# A nanobody on the helices of RecX

The surface this nanobody covers on the regulatory protein RecX is made of helices and adjoining loops, where nonpolar side chains lie among acidic and basic ones. Every structure and binding effect described here comes from computation, and none has been measured.

RecX sequence: MEDHQLSKSLQSIGKSCFVKNFELFSDAAISDLDAMQFLMDDQGYEQTGARTRVREGRRIIESGRAKDALKIIADARLEDSTLADKAYRLSL

Starting nanobody, numbered sequentially along the chain: QVQLVESGGGLVQPRGSLRLSCAASGFTISTATMSWYRQAPGKEREMVSTIIGFDGGTNYSDSVKGRFTISRDNAKNTVYLHMNSLKPEDTAVYYCNAEYPRGNPWGQGTQVTVSS

Folding the sequences together gives this model.
Amino acid sequence: MEDHQLSKSLQSIGKSCFVKNFELFSDAAISDLDAMQFLMDDQGYEQTGARTRVREGRRIIESGRAKDALKIIADARLEDSTLADKAYRLSL
Amino acid sequence: QVQLVESGGGLVQPRGSLRLSCAASGFTISTATMSWYRQAPGKEREMVSTIIGFDGGTNYSDSVKGRFTISRDNAKNTVYLHMNSLKPEDTAVYYCNAEYPRGNPWGQGTQVTVSS
């Protein structure tokens, strides 16, 4: 995955969504359908938005770019301090 | 029936060593983010160390870097904190925490006391 593709995928999923749901996206035992349902039930996403986020979040991880994404998010310093701290903790 | 149980705390002399254990049940640690936190009397709880389930990557607060090591045994579903070169300021209750899709449980804590 090239850098411009990574940036585009992060825009599609959202920086906050990627870091908040990192464990969901990275768990290969959770099916895409179950991950989508979790985003819909727990976080209120509509079906199309949930599908995109699972696909793009998992694409970043499966392409070996997770740490690069987390560093981008940590450097962005999200307004939510809990998510900003999590991005820092995960990026190292 | 998710549970985290810390053990291995105690009284130790300065410059001593201690190993804490956190046994998890009801979920698998291999894909969770596992962390140690500590809270000294009258202070806010602070992050000590994190191990990322995805790739096993580790992170440490500046106050413990070089002295503490987090590790895990996925077969035993257990996370460890190896504490070396202990100082009186390391005295605290140490808590294990997990982050995974369906939960964010905490253990009850284990007391570490480094005598002055």
């Amino acid at each position: 995955m090239e850098d411009h593709q990574l940036s585009k995928s992060l825009q599609s999923i959202g920086k906050s969504c990627f870091v908040k749901n990192f464990e969901l996206f990275s768990d290969a035992a959770i099916s895409d359908l179950d991950a989508m349902q979790f985003l819909m039930d727990d976080q209120g996403y509509e079906q199309t938005g949930a599908r995109t986020r699972v696909r793009e979040g998992r694409r970043i991880i499966e392409s070996g770019r997770a740490k690069d994404a987390l560093k981008i998010i940590a450097d962005a310093r999200l307004e939510d301090s809990t998510l900003a701290d999590k991005a820092y903790r995960l990026s190292l | 029936q998710v549970q985290l149980v810390e053990s291995g705390g105690g009284l130790v002399q300065p410059r001593g060593s201690l190993r804490l254990s956190c046994a998890a049940s009801g979920f698998t640690i291999s894909t969770a983010t596992m962390s140690w936190y500590r809270q000294a009397p009258g202070k806010e709880r602070e992050m000590v160390s994190t191990i990322i389930g995805f790739d096993g990557g580790t992170n440490y607060s500046d106050s413990v870097k070089g002295r503490f090591t987090i590790s895990r045994d996925n077969a035993k579903n257990t996370v460890y904190l190896h504490m070396n070169s202990l100082k009186p300021e390391d005295t605290a209750v140490y808590y294990c925490n997990a982050e995974y899709p369906r939960g964010n449980p905490w253990g009850q804590g284990t007391q570490v006391t480094v005598s002055s």

At the start, the binder's CDR1 loop hydrogen-bonds to target E23 and D27. CDR2 lies against a largely nonpolar area that includes target F22, L90 and L92, while CDR3 reaches target L24, F38, K86 and R89. Each trial mutates the best design so far, called the parent, and is compared with it.

## The CDR3 salt bridge and the CDR2 face

Q: What does E99→I in CDR3 do?

A: It is expected to reduce affinity sharply, so the parent stays. E99 forms a salt bridge with target R89 and rests against target K86, though it also lies near the like charge of target E23. Isoleucine removes both attraction and repulsion, and the variant cannot be placed reliably on RecX. The salt bridge probably matters more than the repulsion.

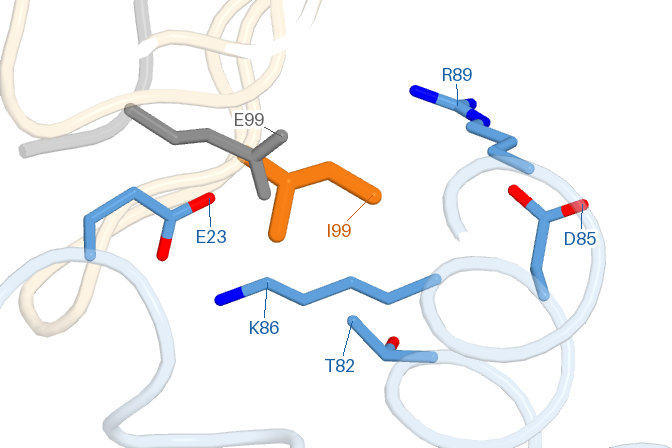
E99→I near target E23, K86 and R89, with the old side chain gray, the new one orange and target residues blue. Each close-up shows one of several predicted models, with close polar atoms joined by dashes; the text counts only contacts that most of the models share.

Q: How does N59→M in CDR2 fare?

A: The predicted effect is strongly negative, and the mutation is dropped. N59 sits against target L92, whereas methionine leaves no dependable model of the complex. A nonpolar side chain might seem a natural partner for leucine, but asparagine's shorter reach or polar amide may be what this spot needs.

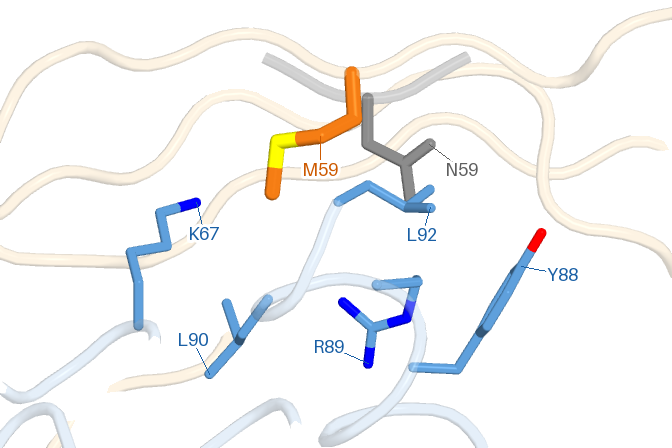
N59→M beside target R89, L90 and L92.

Q: What follows from D55→I, also in CDR2?

A: Predicted affinity falls steeply, so D55 stays. The aspartate only grazes target K67, and with isoleucine the binding geometry becomes uncertain. So slight a contact hardly explains the loss; a branched, nonpolar residue may suit the loop itself poorly.

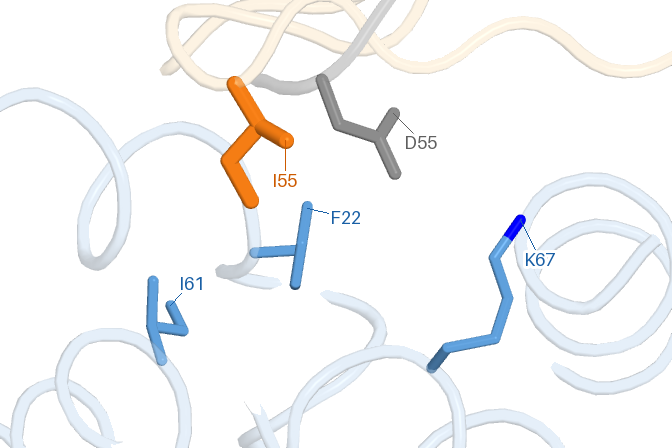
D55→I with target F22, I61 and K67.

Q: What about I52→V + N59→S + Y100→W, across CDR2 and CDR3?

A: Together they are expected to reduce affinity greatly, and none is kept. In the parent, I52 leans on target L90, N59 meets target L92 and Y100 brushes target E23. The variant has no convincing placement. Shortening the CDR2 side chains could loosen their packing, but the bulkier tryptophan may share the blame.

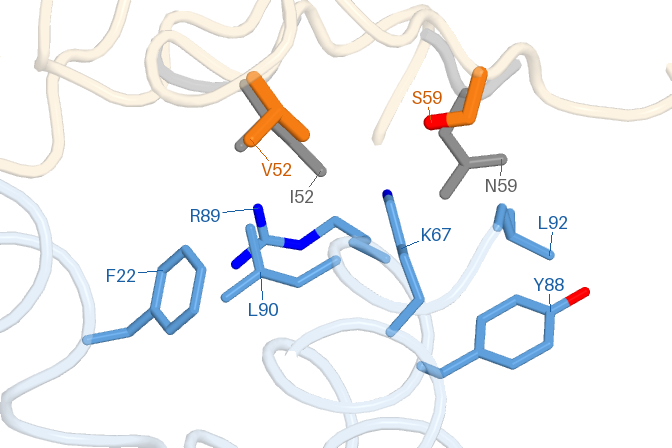
I52→V and N59→S near target F22, L90 and L92.

## CDR1 and the neighboring nonpolar patch

Q: How does T31→N + T50→Y + I52→W, in CDR1 and CDR2, compare?

A: The set has a large negative predicted effect and is discarded. T31 hydrogen-bonds to target D27, T50 just reaches target R89, and I52 rests on target L90. The new contacts cannot be established. Two large aromatic rings may crowd this face, although no mutation is tested separately here.

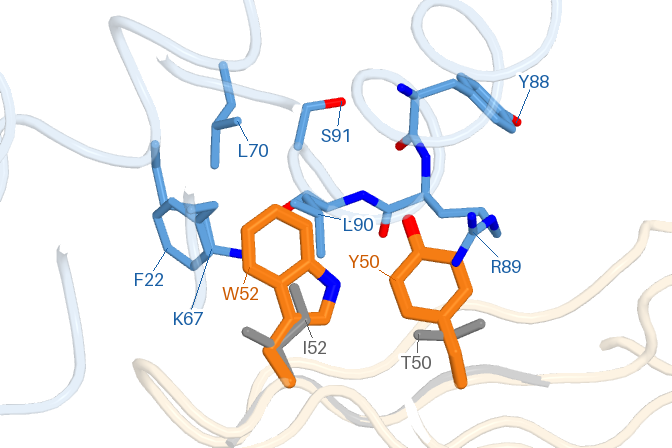
T50→Y and I52→W, laid onto the parent's pose, near target F22, R89 and L90.

Q: What happens with T33→I in CDR1?

A: It is expected to reduce affinity, and threonine stays. T33 both touches target E23 and hydrogen-bonds to it. Isoleucine still touches E23 and adds contact with target L90, but has no hydroxyl for the bond. The extra nonpolar contact apparently does not repay that loss.

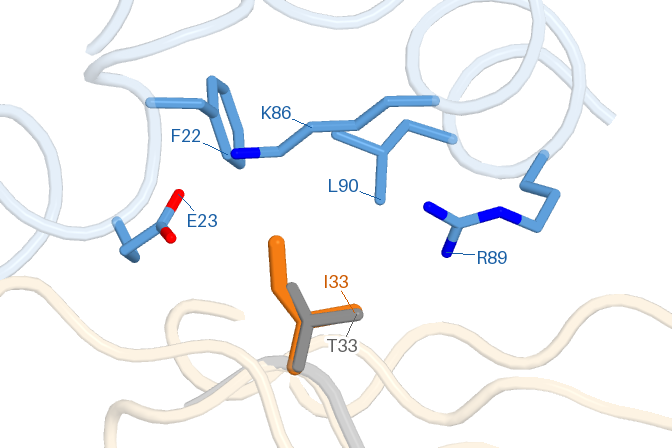
T33→I with target E23 and L90.

Q: And F54→Q in CDR2?

A: The predicted effect is positive, and this variant becomes the parent. F54 lies against target F22, S26, I61 and A66; glutamine trades that packing for a hydrogen bond to the backbone of target A28. Elsewhere, binder S35 gains a hydrogen bond to target R89, and framework residues Y37 and M47 gain contact with target R89 and L92, respectively. Removing the ring may let the whole binder settle differently.

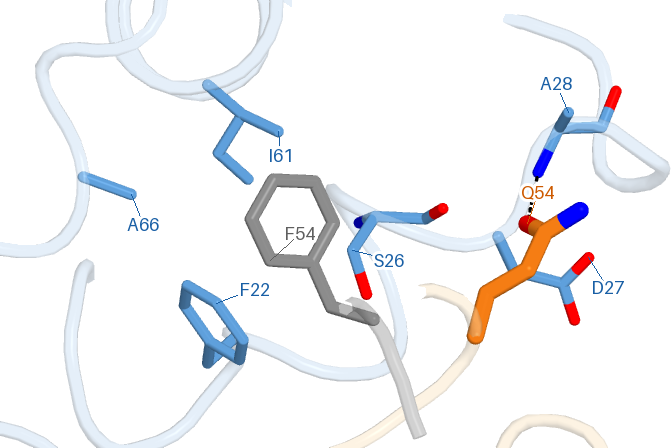
F54→Q among target F22, S26, A28, I61 and A66.

Q: What does I52→F in CDR2 bring?

A: It brings a large predicted loss of affinity and is not kept. I52 now nestles against both F22 and L90 of the target, while the phenylalanine variant finds no trustworthy fit. The ring is suitably nonpolar, so its size or flat shape is the likelier problem.

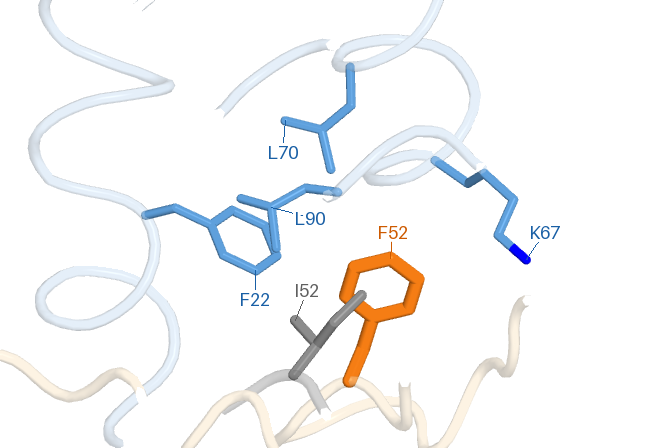
I52→F near target F22 and L90.

Q: What is the effect of T31→S in CDR1?

A: Predicted affinity is essentially unchanged, and the parent keeps T31. Serine preserves the hydrogen bond and contact with target D27, though binder M47 loses touch with target L92. Both residues carry a hydroxyl, and threonine's extra methyl group seems to add little.

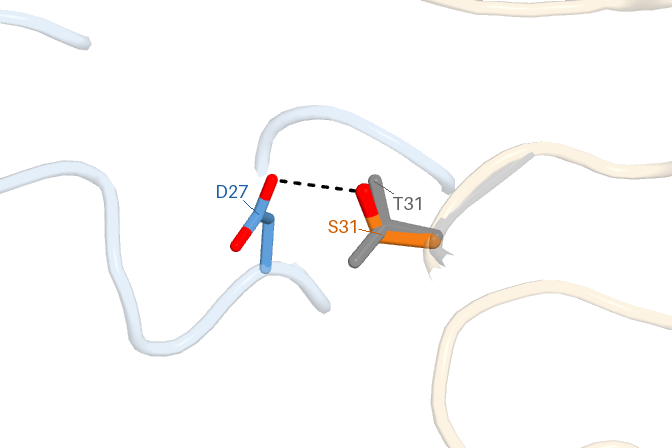
T31→S beside target D27.

## Around the target's C-terminal helix

Q: How does E99→D in CDR3 turn out?

A: The predicted effect is neutral, so the parent stands. Aspartate retains the salt bridge with target R89 and the contact with target K86, and its shorter side chain no longer puts a negative charge close to target E23. That relief brings no evident gain. Set beside E99→I, this suggests that charge matters more than length.

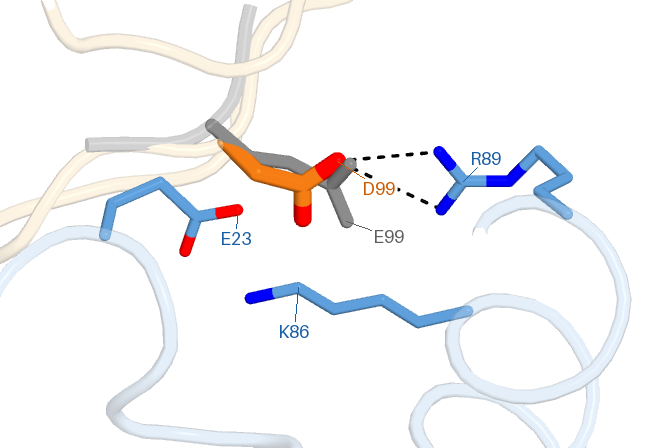
E99→D with target E23, K86 and R89.

Q: What comes of S35→R + Q54→R + N59→Y, in CDR1 and CDR2?

A: Affinity is expected to drop markedly, and the set is rejected. All three parent residues make hydrogen bonds: S35 to target R89, Q54 to the backbone of target A28, and N59 to the backbone of target R89, L90 and L92. No reliable complex emerges with the larger replacements. Lost bonds, crowding or added positive charge near R89 could each contribute.

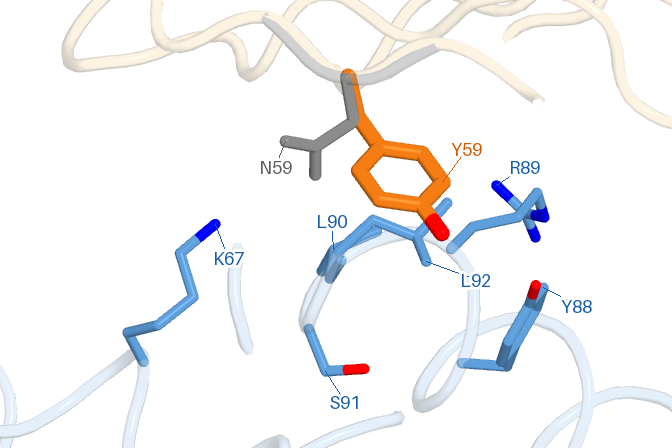
N59→Y, laid onto the parent's pose, near target R89, L90 and L92.

Q: Where does I52→P in CDR2 lead?

A: Its predicted effect is strongly negative, so isoleucine remains. I52 spans target F22 and L90, whereas the proline variant's position on RecX is unclear. Proline reaches less far and restricts the backbone, so it may disturb both the packing and the shape of the loop.

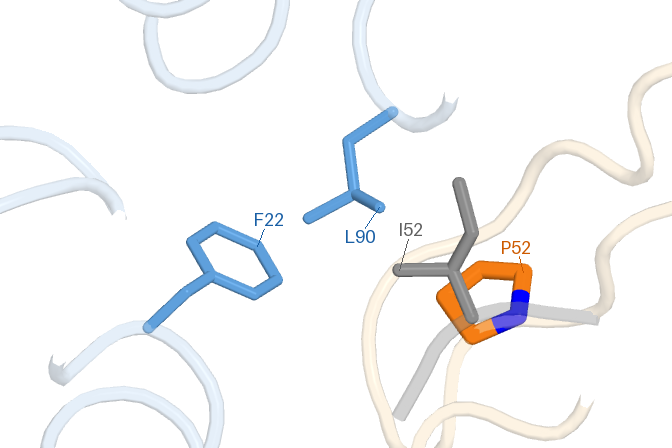
I52→P, laid onto the parent's pose, with target F22 and L90.

## The CDR3 rim and the CDR2 tip

Q: What does G53→A + E99→D + P101→Y do, across CDR2 and CDR3?

A: The combination is expected to enhance affinity, and all three mutations enter the parent. G53 has no consistent contact, while A53 skims target E23. D99 keeps the salt bridge to target R89. P101 meets target E23, L24 and F38, whereas Y101 covers L24, I30 and F38, a nonpolar patch suited to an aromatic ring.

Binder Q54 also exchanges its bond to target A28 for packing against target F22, S26 and I61, and binder T31 loses its bond to target D27. Since E99→D alone is neutral, the gain plausibly involves A53, Y101 or both, but the trial cannot separate them.

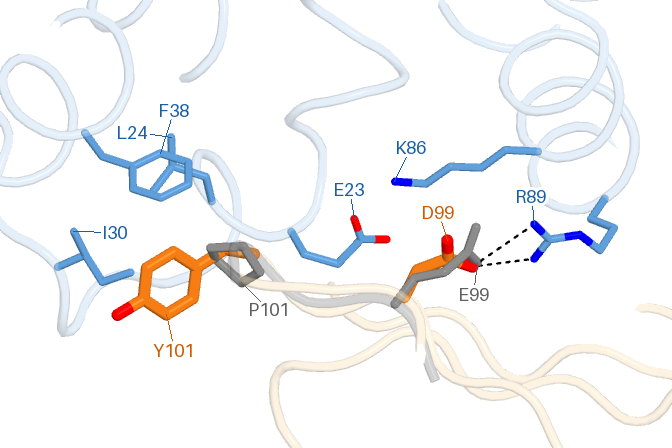
P101→Y and E99→D with target L24, I30, F38 and R89.

Q: How does R102→N in CDR3 fare?

A: A large reduction in affinity is predicted, and arginine is retained. R102 makes only glancing contact with target F38, yet the asparagine variant cannot be positioned with any certainty. The contacts do not explain this result.

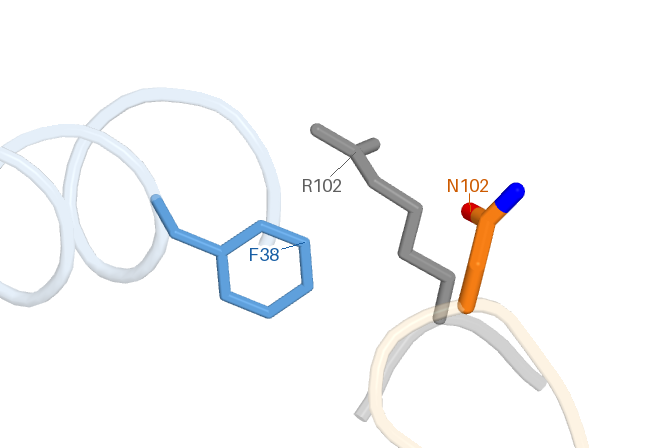
R102→N, laid onto the parent's pose, near target F38.

Q: What about D55→N in CDR2?

A: This mutation is expected to enhance affinity and is carried forward. Neither residue has a lasting contact with RecX, and binder Q54 loses its packing against target F22 and I61, so the contacts offer no explanation. Unlike the earlier isoleucine, asparagine removes the charge while keeping aspartate's shape and polarity, which may suit the loop.

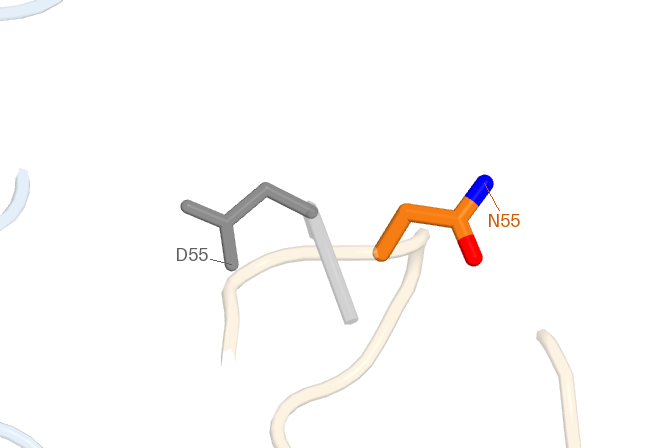
D55→N, with no target residue close enough to be drawn.

## Around the target's acidic E23

Q: What happens with A53→M in CDR2?

A: The predicted effect is heavily negative, and alanine stays. A53 lightly touches target E23, while methionine lightly touches target S26. Binder T33 gains contact with target L90, but I52 loses target F22 and Q54 loses target S26. The long side chain seems to displace its neighbors while offering little itself.

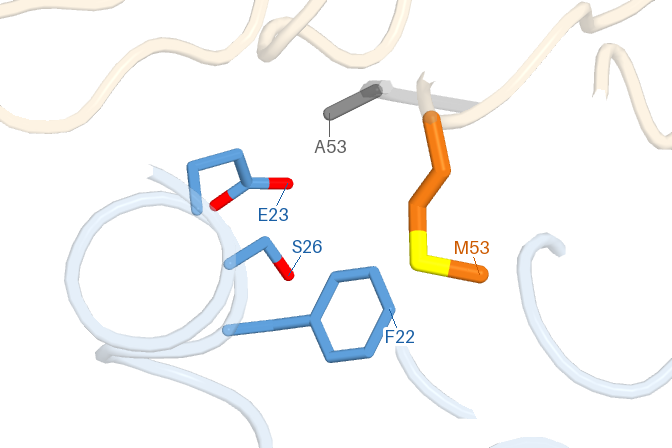
A53→M near target F22, E23 and S26.

Q: How does T31→N + T33→I + D99→S, in CDR1 and CDR3, compare?

A: It is expected to reduce affinity substantially, leaving the parent in place. N31 touches target D27 as threonine does. I33 lies against target F22, E23 and L90 but gives up the hydrogen bond to E23. S99 bonds to E23 instead, at the cost of the salt bridge to target R89 and contact with target K86. Binder Y37 also loses a hydrogen bond to target D85. Earlier single mutations point toward positions 33 and 99, though their shares are unknown.

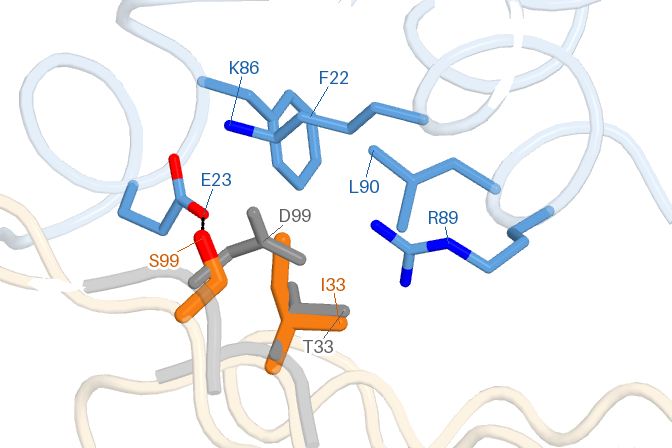
T33→I and D99→S with target F22, E23, K86, R89 and L90.

## The interface as a whole

The best design carries G53→A + F54→Q + D55→N + E99→D + P101→Y. Its interface is modelled with confidence, and its predicted affinity is much better than that of the starting nanobody.

Final sequence: QVQLVESGGGLVQPRGSLRLSCAASGFTISTATMSWYRQAPGKEREMVSTIIAQNGGTNYSDSVKGRFTISRDNAKNTVYLHMNSLKPEDTAVYYCNADYYRGNPWGQGTQVTVSS

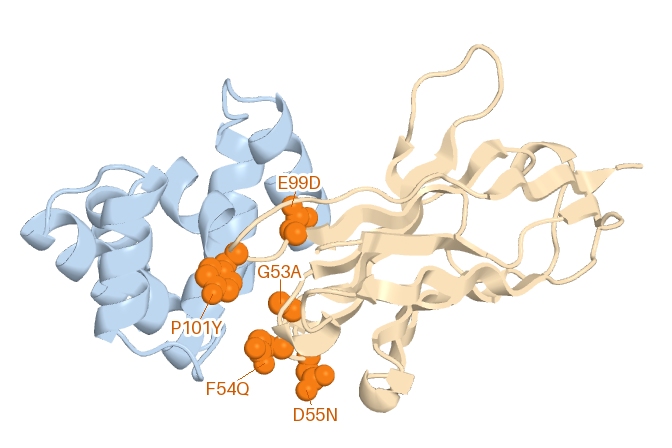
The final complex, with RecX pale blue, the binder pale orange and side chains that differ from the start as orange spheres.

The predictions favor a binder that surrounds target R89 with polar partners: an acidic residue at 99 for the salt bridge, and hydroxyls at S35 and Y37 for hydrogen bonds, with M47 packed alongside. They also favor T33 bonding to target E23 and N59 bonding to the backbone of target R89 and L90.

On the nonpolar patches, they favor isoleucine at 52 against target F22 and L90. Tyrosine at 101 fits over target L24, I30 and F38, although its benefit is never isolated. The CDR2 tip does best with a small residue at 53 and neutral amides at 54 and 55, and R102 is worth keeping despite its faint contact. Position 31 accepts serine as well as threonine.

The predictions argue against removing the acid at 99, putting nonpolar residues at 33, 55 or 59, reshaping 52 or adding a long side chain at 53. On this surface, well-placed polar groups and closely matched side-chain sizes are expected to do more than added hydrophobic bulk.